Stepwise redesign of an antibody Fv against an archaeal Wzt C-terminal domain

Target, a Wzt C-terminal domain-containing protein from an archaeon: MQKSWFISESDLKTTGSALNVQMENMSLTVQVNAGESLYGNFIGSVRIHISTVYGLIAFYIDDIKKKELLFNNYDSERMTMQILVGNLTSGTHVIEIWWSVITTNPGPTVYCKAPSLLAQTLIE
Starting binder, an antibody Fv with VH (H:) and VL (L:): VH: EVQLVQSGAEVKKPGASVKVSCKASGFTIDEFRMHWVRQRPGQGLEWIGWIYNRISITMFDPKFQGKARITVDASISTAYLELSRLRSDDTAVYYCSRDQFQYWGQGTLVTVSS VL: AVVMTQTPLSLPVTLGQPASISCKSSQSLQDNDGNNLLNWFQQRPGQSPKRLIYLASRRSSGVPDRFSGSGSGTDFTLKISRVEAEDLGVYYCWQSYDQLITFGQGTKLEIK

Computed backbone of the complex, before any changes:
């Protein structure tokens, strides 16, 4: 039985979206058994060039936002975000990365290079 | 479950102000963008703005800049829309909504008449 | 600001027949990841708006599969395969590509 799922890419991803949108290909379909928790780990090189503007990046499970982090670094930096979620129903779940720009002005874009997403089931 | 419950209808005279409330339950209000949208009689929807209270940032359509204020009181899980210098064409139903518009309040009718 | 244009503004229908609503934007709503940041609301008479479709083609939870969204870039379509009485009301397209959210004028779906 598979207990780990992983996807990584070398591409540069960008968004200027005002509302959260799925980061391309950062989606895993996973199987959770009774009594298991779902661990998620995201790594990517993120940046935004304007210090008064934030990028928002979030874990979604089954279209529900579970955790978010904000970033505003000018130079590209590796970001890590983790979650551990219990009390999921037994069966298939989808874990994804969604992101957006938080700004009062039009125009800013957030960037992520070389994103990766790992999911694992853990026995509680 | 997620619910948004708005304050009751208001009748105001031109030049007055109104403050409409939107009480949230089933989620932590600071963690989501909260939108305000209006609908004038017989017309379509107009986006007013949003607040992301986690970092105290607001965004408005230029038409409402300086006319609308959007705030959140997290201690009572409530978002507010305040409109100033009301005119008769501000008569509308005002809605609150969360984040990606999956959940909506029931609407609050504000009537502005002399 | 991104201008959203719906056609038709009024759509008389016969129950049980298909319906189609067009939405055009003044600029592309497709981001670099290929997402089309175009969405649809339904507003039944006397009710709050309800999200139907997001990301051009994804149905929100609880939306029947007779509703489908399609299109990319600047041209988008909402289709109802068989109109039912509860589908009557006004449909709005709207975009979330730009920070200033904008709506189409609405299309009123009503009985012929």
């Amino acid at each position: 039985m598979q207990k780990s799922w992983f996807i990584s890419e070398s591409d540069l991803k960008t968004t200027g979206s005002a509302l959260n949108v799925q980061m391309e290909n950062m989606s895993l379909t996973v199987q959770v058994n009774a009594g298991e928790s779902l661990y998620g780990n995201f790594i990517g090189s993120v940046r935004i060039h304007i210090s008064t503007v934030y990028g928002l990046i979030a874990f979604y499970i089954d279209d529900i936002k579970k955790k978010e982090l904000l970033f505003n670094n000018y130079d590209s930096e590796r970001m890590t975000m983790q979650i551990l979620v219990g009390n999921l129903t037994s069966g298939t779940h989808v874990i994804e990365i969604w992101w957006s720009v938080i700004t009062t002005n039009p125009g800013p874009t957030v960037y992520c290079k070389a994103p990766s997403l790992l999911a694992q089931t853990l026995i509680e | 479950e997620v619910q948004l419950v708005q304050s009751g209808a208001e009748v105001k005279k031109p030049g007055a102000s109104v403050k409409v409330s939107c009480k949230a339950s089933g989620f932590t209000i600071d963690e989501f963008r909260m939108h305000w949208v209006r609908q004038r009689p017989g017309q379509g929807l107009e986006w007013i703005g949003w607040i992301y209270n986690r970092i105290s940032i607001t965004m408005f359509d230029p038409k409402f800049q300086g006319k609308a204020r959007i705030t959140v009181d997290a201690s009572i899980s409530t978002a507010y829309l305040e409109l100033s210098r009301l005119r008769s064409d501000d008569t509308a139903v005002y809605y609150c909504s969360r984040d990606q518009f999956q959940y909506w309040g029931q609407g609050t009718l504000v009537t502005v008449s002399s | 600001a991104v201008v959203m244009t719906q056609t038709p503004l009024s759509l008389p229908v016969t129950l049980g027949q298909p319906a189609s609503i067009s939405c055009k934007s003044s600029q592309s709503l497709q981001d670099n990841d290929g997402n089309n940041l175009l969405n649809w609301f339904q507003q039944r008479p006397g009710q709050s708006p309800k999200r139907l479709i997001y990301l051009a083609s994804r149905r929100s939870s609880g939306v029947p599969d007779r509703f489908s969204g399609s299109g990319s870039g600047t041209d988008f379509t909402l289709k109802i395969s068989r109109v039912e009485a509860e589908d009557l009301g006004v449909y709005y397209c709207w975009q979330s590509y730009d920070q200033l959210i904008t709506f189409g004028q609405g299309t009123k779906l009503e009985i012929k």

The site combined strands and loops of the target. Its strands offered a greasy patch (Leu56, Leu70) beside charged residues (Lys65, Glu68, Glu96), and its loops added Leu19, Ile102 and a run of exposed backbone around Ala18 and Thr103. In the starting model, the heavy chain covered Lys65, Glu68, Leu70 and Ile102, while the light chain reached Thr14, Gln22, Glu24, Asp63 and Trp98. Both chains met at Leu19. Residues are numbered sequentially along each chain, not by an antibody scheme.

Structures and binding outcomes alike were computed here, not measured. Each variant was compared with the incumbent, the best design up to that point.

1. The first variant paired H:arginine 33 to tryptophan with H:isoleucine 55 to glycine. The prediction rendered this binder far less potent than the incumbent, so neither substitution was kept. H:Arg33, in CDR-H1, had hydrogen-bonded to the backbone of target Ala18 and to Ser100, and rested on Leu19. H:Ile55, in CDR-H2, had packed against Tyr54, Leu70 and Ile102. The variant gave no reliable placement, so its new contacts cannot be read. Glycine has no side chain to fill isoleucine's place, which may have contributed, but the pair cannot be separated here.

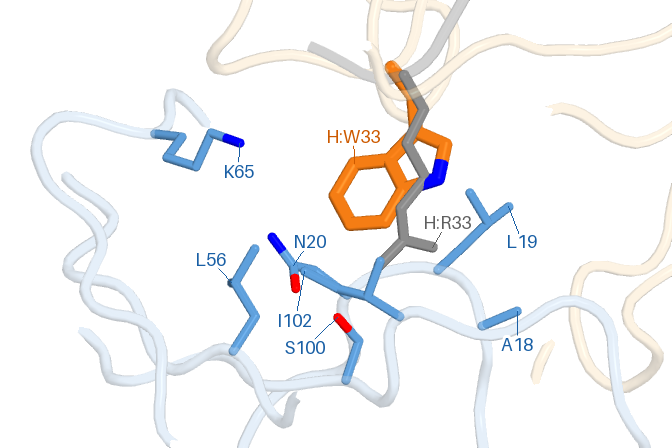
Close-up of H:arginine 33 to tryptophan, with the old side chain in gray, the new one in orange and target residues, including Leu19, Leu56 and Ser100, in blue. Dashes in these pictures mark polar contacts in a single prediction; the text goes by what most predictions agree on, which may be fewer bonds.

2. Next came two CDR-L1 substitutions, L:aspartate 31 to glutamate and L:aspartate 33 to glutamate. After them, the binder was predicted to show about the same affinity as the incumbent, which stayed in place. Residue 31 made only marginal contact with the target in either form. L:Asp33 had packed on target Lys13 and Glu24, its negative charge close to that of Glu24. L:Glu33 kept Lys13 and gained a hydrogen bond to the backbone of Thr14, but the like charges remained close, which may be why nothing was gained overall.

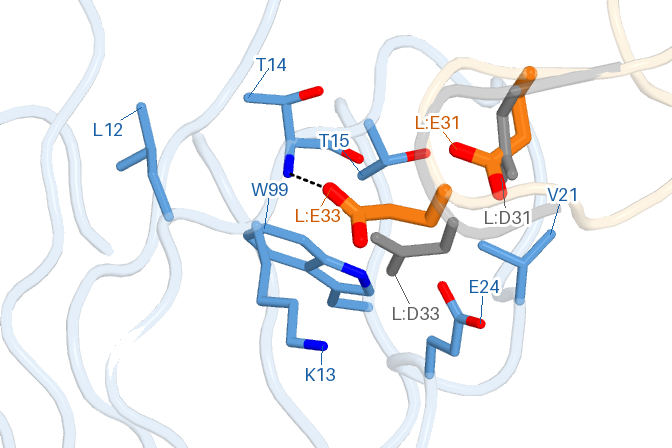
Close-up of L:aspartate 33 to glutamate and L:aspartate 31 to glutamate, with target Lys13, Thr14 and Glu24 among the residues drawn.

3. This variant joined H:tyrosine 52 to asparagine, in CDR-H2, with H:phenylalanine 101 to methionine, in CDR-H3. According to the prediction, the two together made the binder much worse at holding the target, and the incumbent stood. H:Tyr52 had hydrogen-bonded to target Glu68 and packed on Leu70 and Ile102, and H:Phe101 had packed on Leu19. No trustworthy pose came back. Asparagine is smaller and more polar than tyrosine, so it probably suited Leu70 and Ile102 less well, though the share of each substitution is unknown.

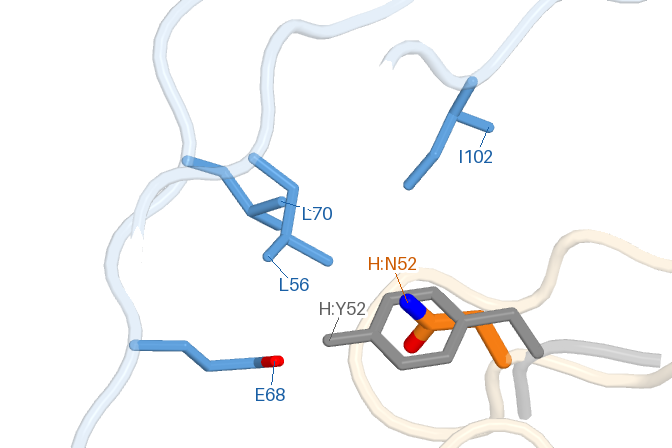
Close-up of H:tyrosine 52 to asparagine, with target Leu56, Glu68, Leu70 and Ile102 drawn.

4. The fourth variant combined H:phenylalanine 32 to tryptophan, in CDR-H1, with L:glutamine 99 to serine, in CDR-L3. With both in place, the binder was predicted to roughly match the incumbent, which was retained. H:Trp32 packed on target Lys65 just as H:Phe32 had, one aromatic ring system replacing another. L:Gln99 had packed on Ala18 and Thr103, whereas the shorter L:Ser99 only grazed them and Asn105. A hydrogen bond from L:Tyr54 to Asp63 also disappeared. The contacts do not show why these losses cost so little.

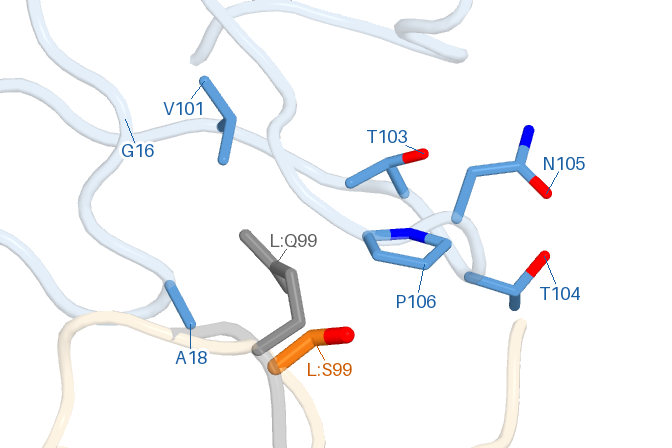
Close-up of L:glutamine 99 to serine, with target Ala18, Thr103 and Asn105 among the residues drawn.

5. Here H:phenylalanine 32 to tyrosine was examined together with L:aspartate 33 to asparagine. Binding to the target was predicted to be enhanced, and both substitutions were carried forward. H:Tyr32 still packed on target Lys65. L:Asn33 gave up the packing on Lys13 and Glu24 but hydrogen-bonded to the backbone of Thr14. Asparagine is neutral, so removing the negative charge near Glu24 is a likely reason for the gain; variant 2, which kept that charge, had shown none. Still, the two substitutions arrived together, and the contribution of H:Tyr32 was not isolated.

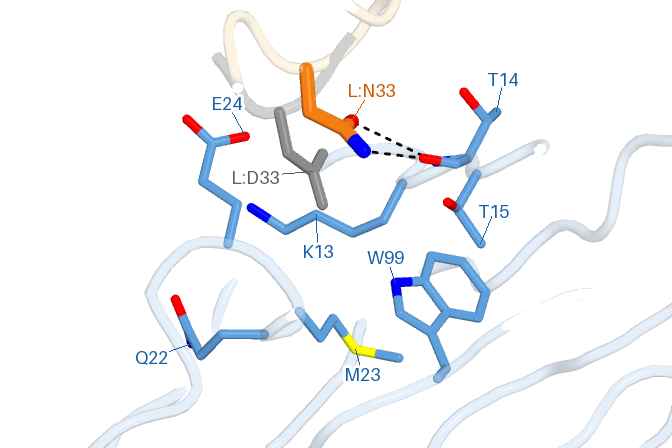
Close-up of L:aspartate 33 to asparagine, with target Lys13, Thr14 and Glu24 among the residues drawn.

6. H:isoleucine 57 to valine, a single substitution in CDR-H2, was worth a look because it left predicted binding about where it was. The incumbent kept its isoleucine. H:Ile57 had packed on target Val53 and Ile102, and the slightly smaller H:Val57 held on to Ile102 alone. Elsewhere, small gains and losses in light-chain contacts accompanied the change. Both side chains are greasy and branched, which probably explains why they were interchangeable against Ile102.

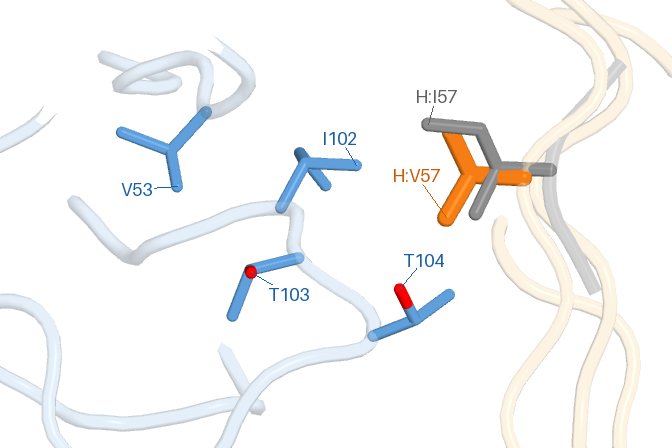
Close-up of H:isoleucine 57 to valine, with target Val53, Ile102, Thr103 and Thr104 drawn.

7. The next single substitution was L:leucine 55 to methionine, in CDR-L2. It was predicted to render the binder about as potent as the incumbent, so leucine remained. L:Leu55 had packed on target Val21, while L:Met55 packed on neighbouring Gln22. The backbone of L:Ser96 also gained a hydrogen bond to Ser17. Leucine and methionine are both uncharged and hydrophobic, and exchanging one modest contact for another fits the level result.

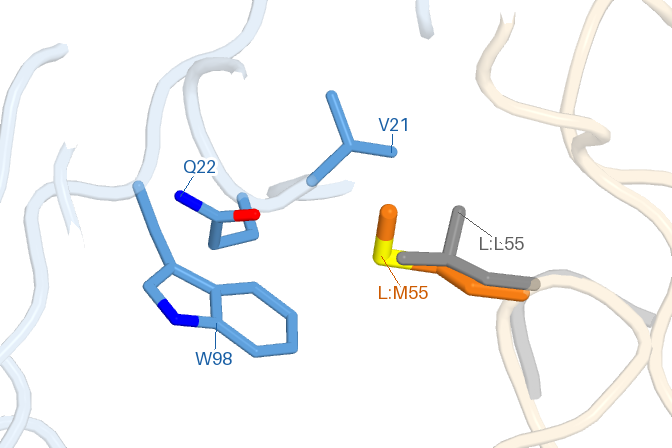
Close-up of L:leucine 55 to methionine, with target Val21, Gln22 and Trp98 drawn.

8. H:arginine 33 to tryptophan returned, this time alone. After it, the binder was predicted to show a gain in affinity over the incumbent, and tryptophan was carried forward. H:Arg33 had hydrogen-bonded to Ser100 and to the backbone of Ala18 and Val101. H:Trp33 gave up those bonds and packed on target Leu19, Asn20, Leu56 and Ile102. A large aromatic side chain probably suits this mostly greasy surface better than a charged one. The result also suggests that tryptophan alone did not sink variant 1, which casts suspicion on H:Gly55, although the background had changed since then.

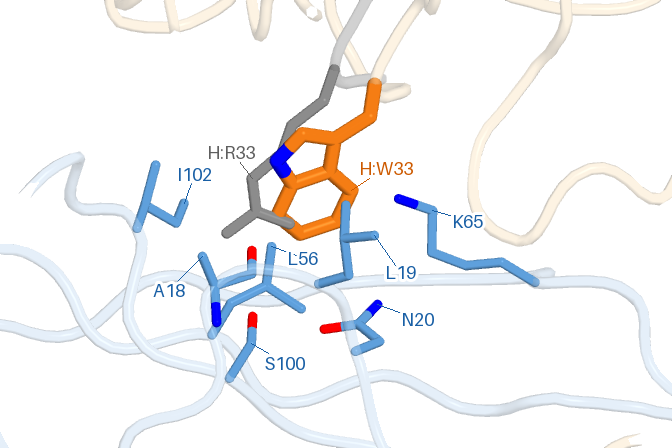
Close-up of H:arginine 33 to tryptophan, with target Leu19, Asn20, Leu56 and Ile102 among the residues drawn.

9. This variant brought together H:aspartate 99 to asparagine, in CDR-H3, and L:tyrosine 54 to arginine, in the light-chain framework. According to the prediction, they made the binder much worse at holding the target, and both were dropped. H:Asp99 had formed a salt bridge with target Lys65, and L:Tyr54 had packed on Asp63 and Trp98. No dependable pose was produced. Asparagine carries no charge and so cannot keep the salt bridge, a plausible part of the loss, but the effect of L:Arg54 was not separated from it.

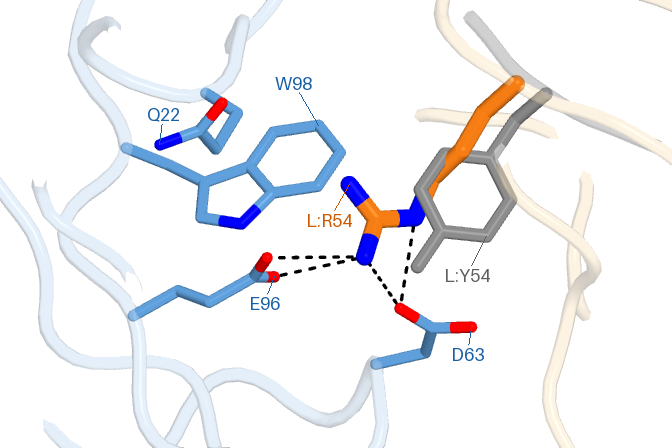
Close-up of L:tyrosine 54 to arginine, with target Gln22, Asp63, Glu96 and Trp98 drawn.

10. The tenth variant carried only H:isoleucine 55 to valine, in CDR-H2. With it in place, the binder was predicted to match the incumbent closely, and isoleucine stayed. Both side chains packed on target Tyr54 and Ile102; the one loss noted was elsewhere, where L:Gln99 no longer packed on Ala18. Valine is a little smaller but equally nonpolar, which likely accounts for the small effect.

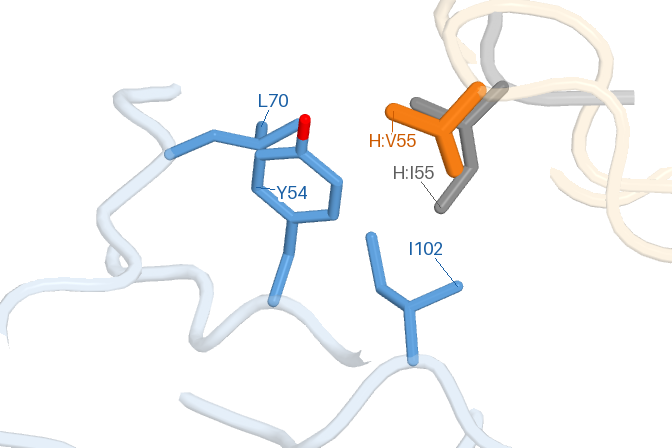
Close-up of H:isoleucine 55 to valine, with target Tyr54, Leu70 and Ile102 drawn.

11. Here two CDR-3 substitutions were examined, H:tyrosine 103 to tryptophan and L:isoleucine 101 to aspartate. Binding was predicted to be strongly diminished, and the incumbent was unchanged. H:Tyr103 had packed on target Ile64, and L:Ile101 on Leu19. Again the model offered no credible pose to compare. A negative charge is a poor partner for leucine, so L:Asp101 may have done much of the harm, but no variant tested it alone.

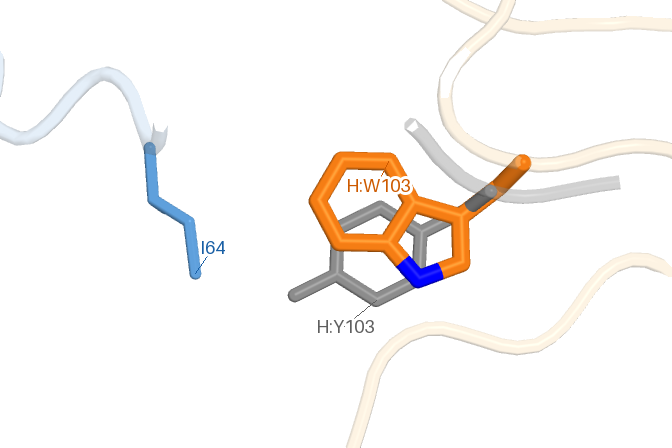
Close-up of H:tyrosine 103 to tryptophan, with target Ile64 drawn.

12. H:isoleucine 57 to valine reappeared, now with L:glutamine 99 to arginine. The pair was worth a look because it was predicted to improve binding to the target, and both substitutions were carried forward. H:Val57 kept target Ile102 but lost Thr103 and Thr104. L:Gln99 had packed on Ala18 and Thr104. L:Arg99 kept both, added Asn105 and Pro106, and hydrogen-bonded to the backbone of Gly16, Thr103 and Asn105. Since valine alone had been neutral in variant 6, the gain probably came mainly from the longer, more polar arginine.

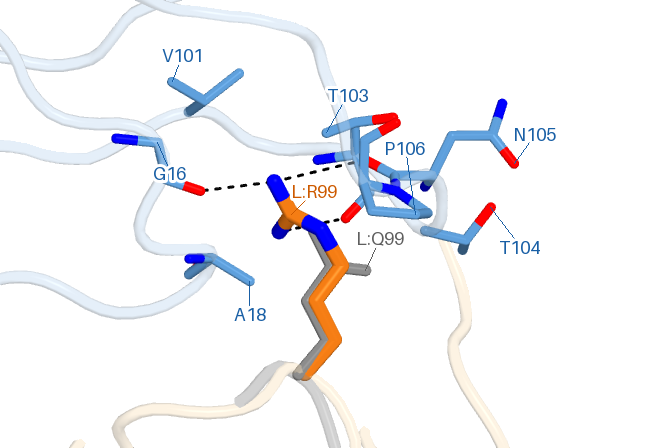
Close-up of L:glutamine 99 to arginine, with target Gly16, Ala18, Thr103, Asn105 and Pro106 among the residues drawn.

13. This variant reversed two earlier changes, with H:tryptophan 33 to arginine and H:valine 57 to isoleucine. It was predicted to render the binder less potent than the incumbent, which held its place. H:Arg33 hydrogen-bonded to target Asn20, Ser100 and the backbone of Ala18 and Val101, yet kept packing only on Leu19, losing Asn20 and Leu56. H:Ile57 still met Ile102. L:Arg99 also lost its hydrogen bonds to the backbone of Gly16 and Asn105. As residue 57 had mattered little before, losing the tryptophan's broad nonpolar contact is the likelier cause.

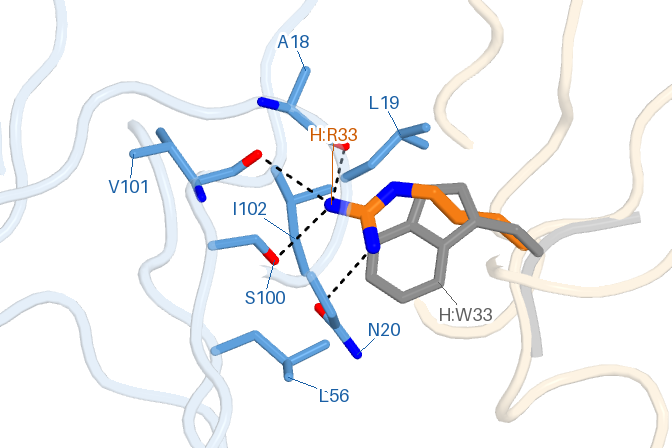
Close-up of H:tryptophan 33 to arginine, with target Leu19, Asn20, Leu56 and Ser100 among the residues drawn.

14. The last variant combined H:arginine 54 to valine with H:valine 57 to histidine, both in CDR-H2. After them, the binder was predicted to show a large loss in affinity relative to the incumbent, and neither was kept. H:Arg54 had formed a salt bridge with target Glu68 and packed on Leu70; H:Val54 scarcely reached either. H:His57 likewise made only slight contact with Ile102, and L:Arg99 lost several contacts. Valine cannot pair with a negative charge, so the missing salt bridge probably mattered, though the share due to histidine is unknown.

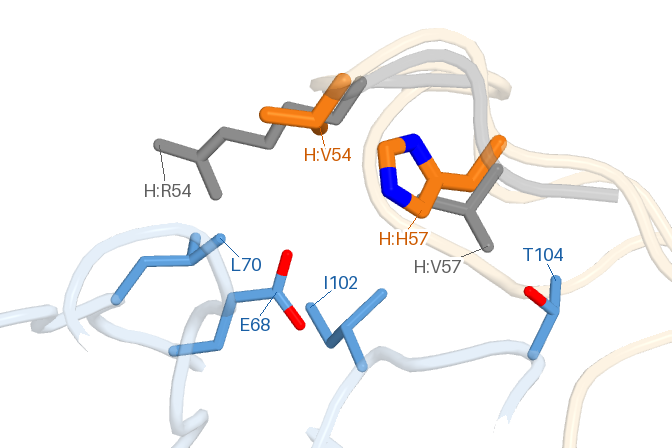
Close-up of H:arginine 54 to valine and H:valine 57 to histidine, with target Glu68, Leu70, Ile102 and Thr104 drawn.

The overall best was therefore the design from variant 12, predicted to bind far better than the starting binder. It carried H:Tyr32, H:Trp33, H:Val57, L:Asn33 and L:Arg99.

Final binder: VH: EVQLVQSGAEVKKPGASVKVSCKASGFTIDEYWMHWVRQRPGQGLEWIGWIYNRISVTMFDPKFQGKARITVDASISTAYLELSRLRSDDTAVYYCSRDQFQYWGQGTLVTVSS VL: AVVMTQTPLSLPVTLGQPASISCKSSQSLQDNNGNNLLNWFQQRPGQSPKRLIYLASRRSSGVPDRFSGSGSGTDFTLKISRVEAEDLGVYYCWQSYDRLITFGQGTKLEIK

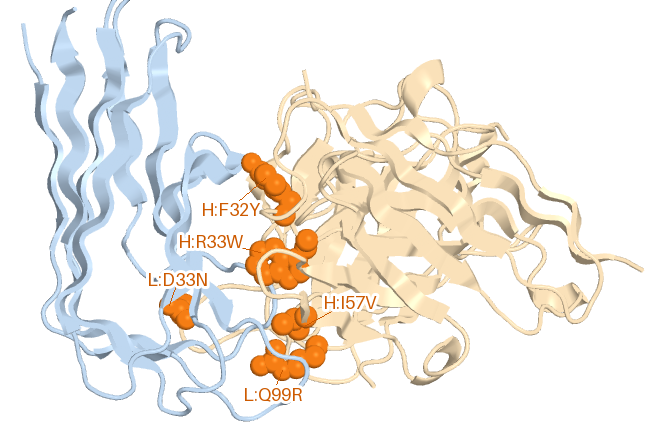
The whole final complex, with the target in pale blue, the binder in pale orange and the side chains that differ from the start as orange spheres.

What this target wants from a binder, as far as the predictions show, is nonpolar bulk at its greasy centre and matched polar groups around it. They favor tryptophan over arginine at H:33, against Leu19, Asn20 and Leu56. At H:55 and H:57, facing Ile102, isoleucine and valine served about equally; glycine at 55 and histidine at 57 appeared only in failed pairs and are best avoided.

At L:99, arginine is favored for reaching the loop backbone from Gly16 to Asn105. At L:33, near Glu24, neutral asparagine looks better than an acidic residue, though its gain came alongside H:Tyr32. An aromatic residue at H:32 suits Lys65, but no variant ranked the three that were tried. Leucine and methionine were interchangeable at L:55.

Charge pairs deserve caution. The predictions favor keeping H:Arg54 opposite Glu68 and H:Asp99 opposite Lys65, although each was changed only in company. The same doubt covers H:Tyr52, H:Phe101, H:Tyr103, L:Tyr54 and L:Ile101: altering them in pairs was predicted to be very costly, so they are best left alone until single substitutions show which ones matter.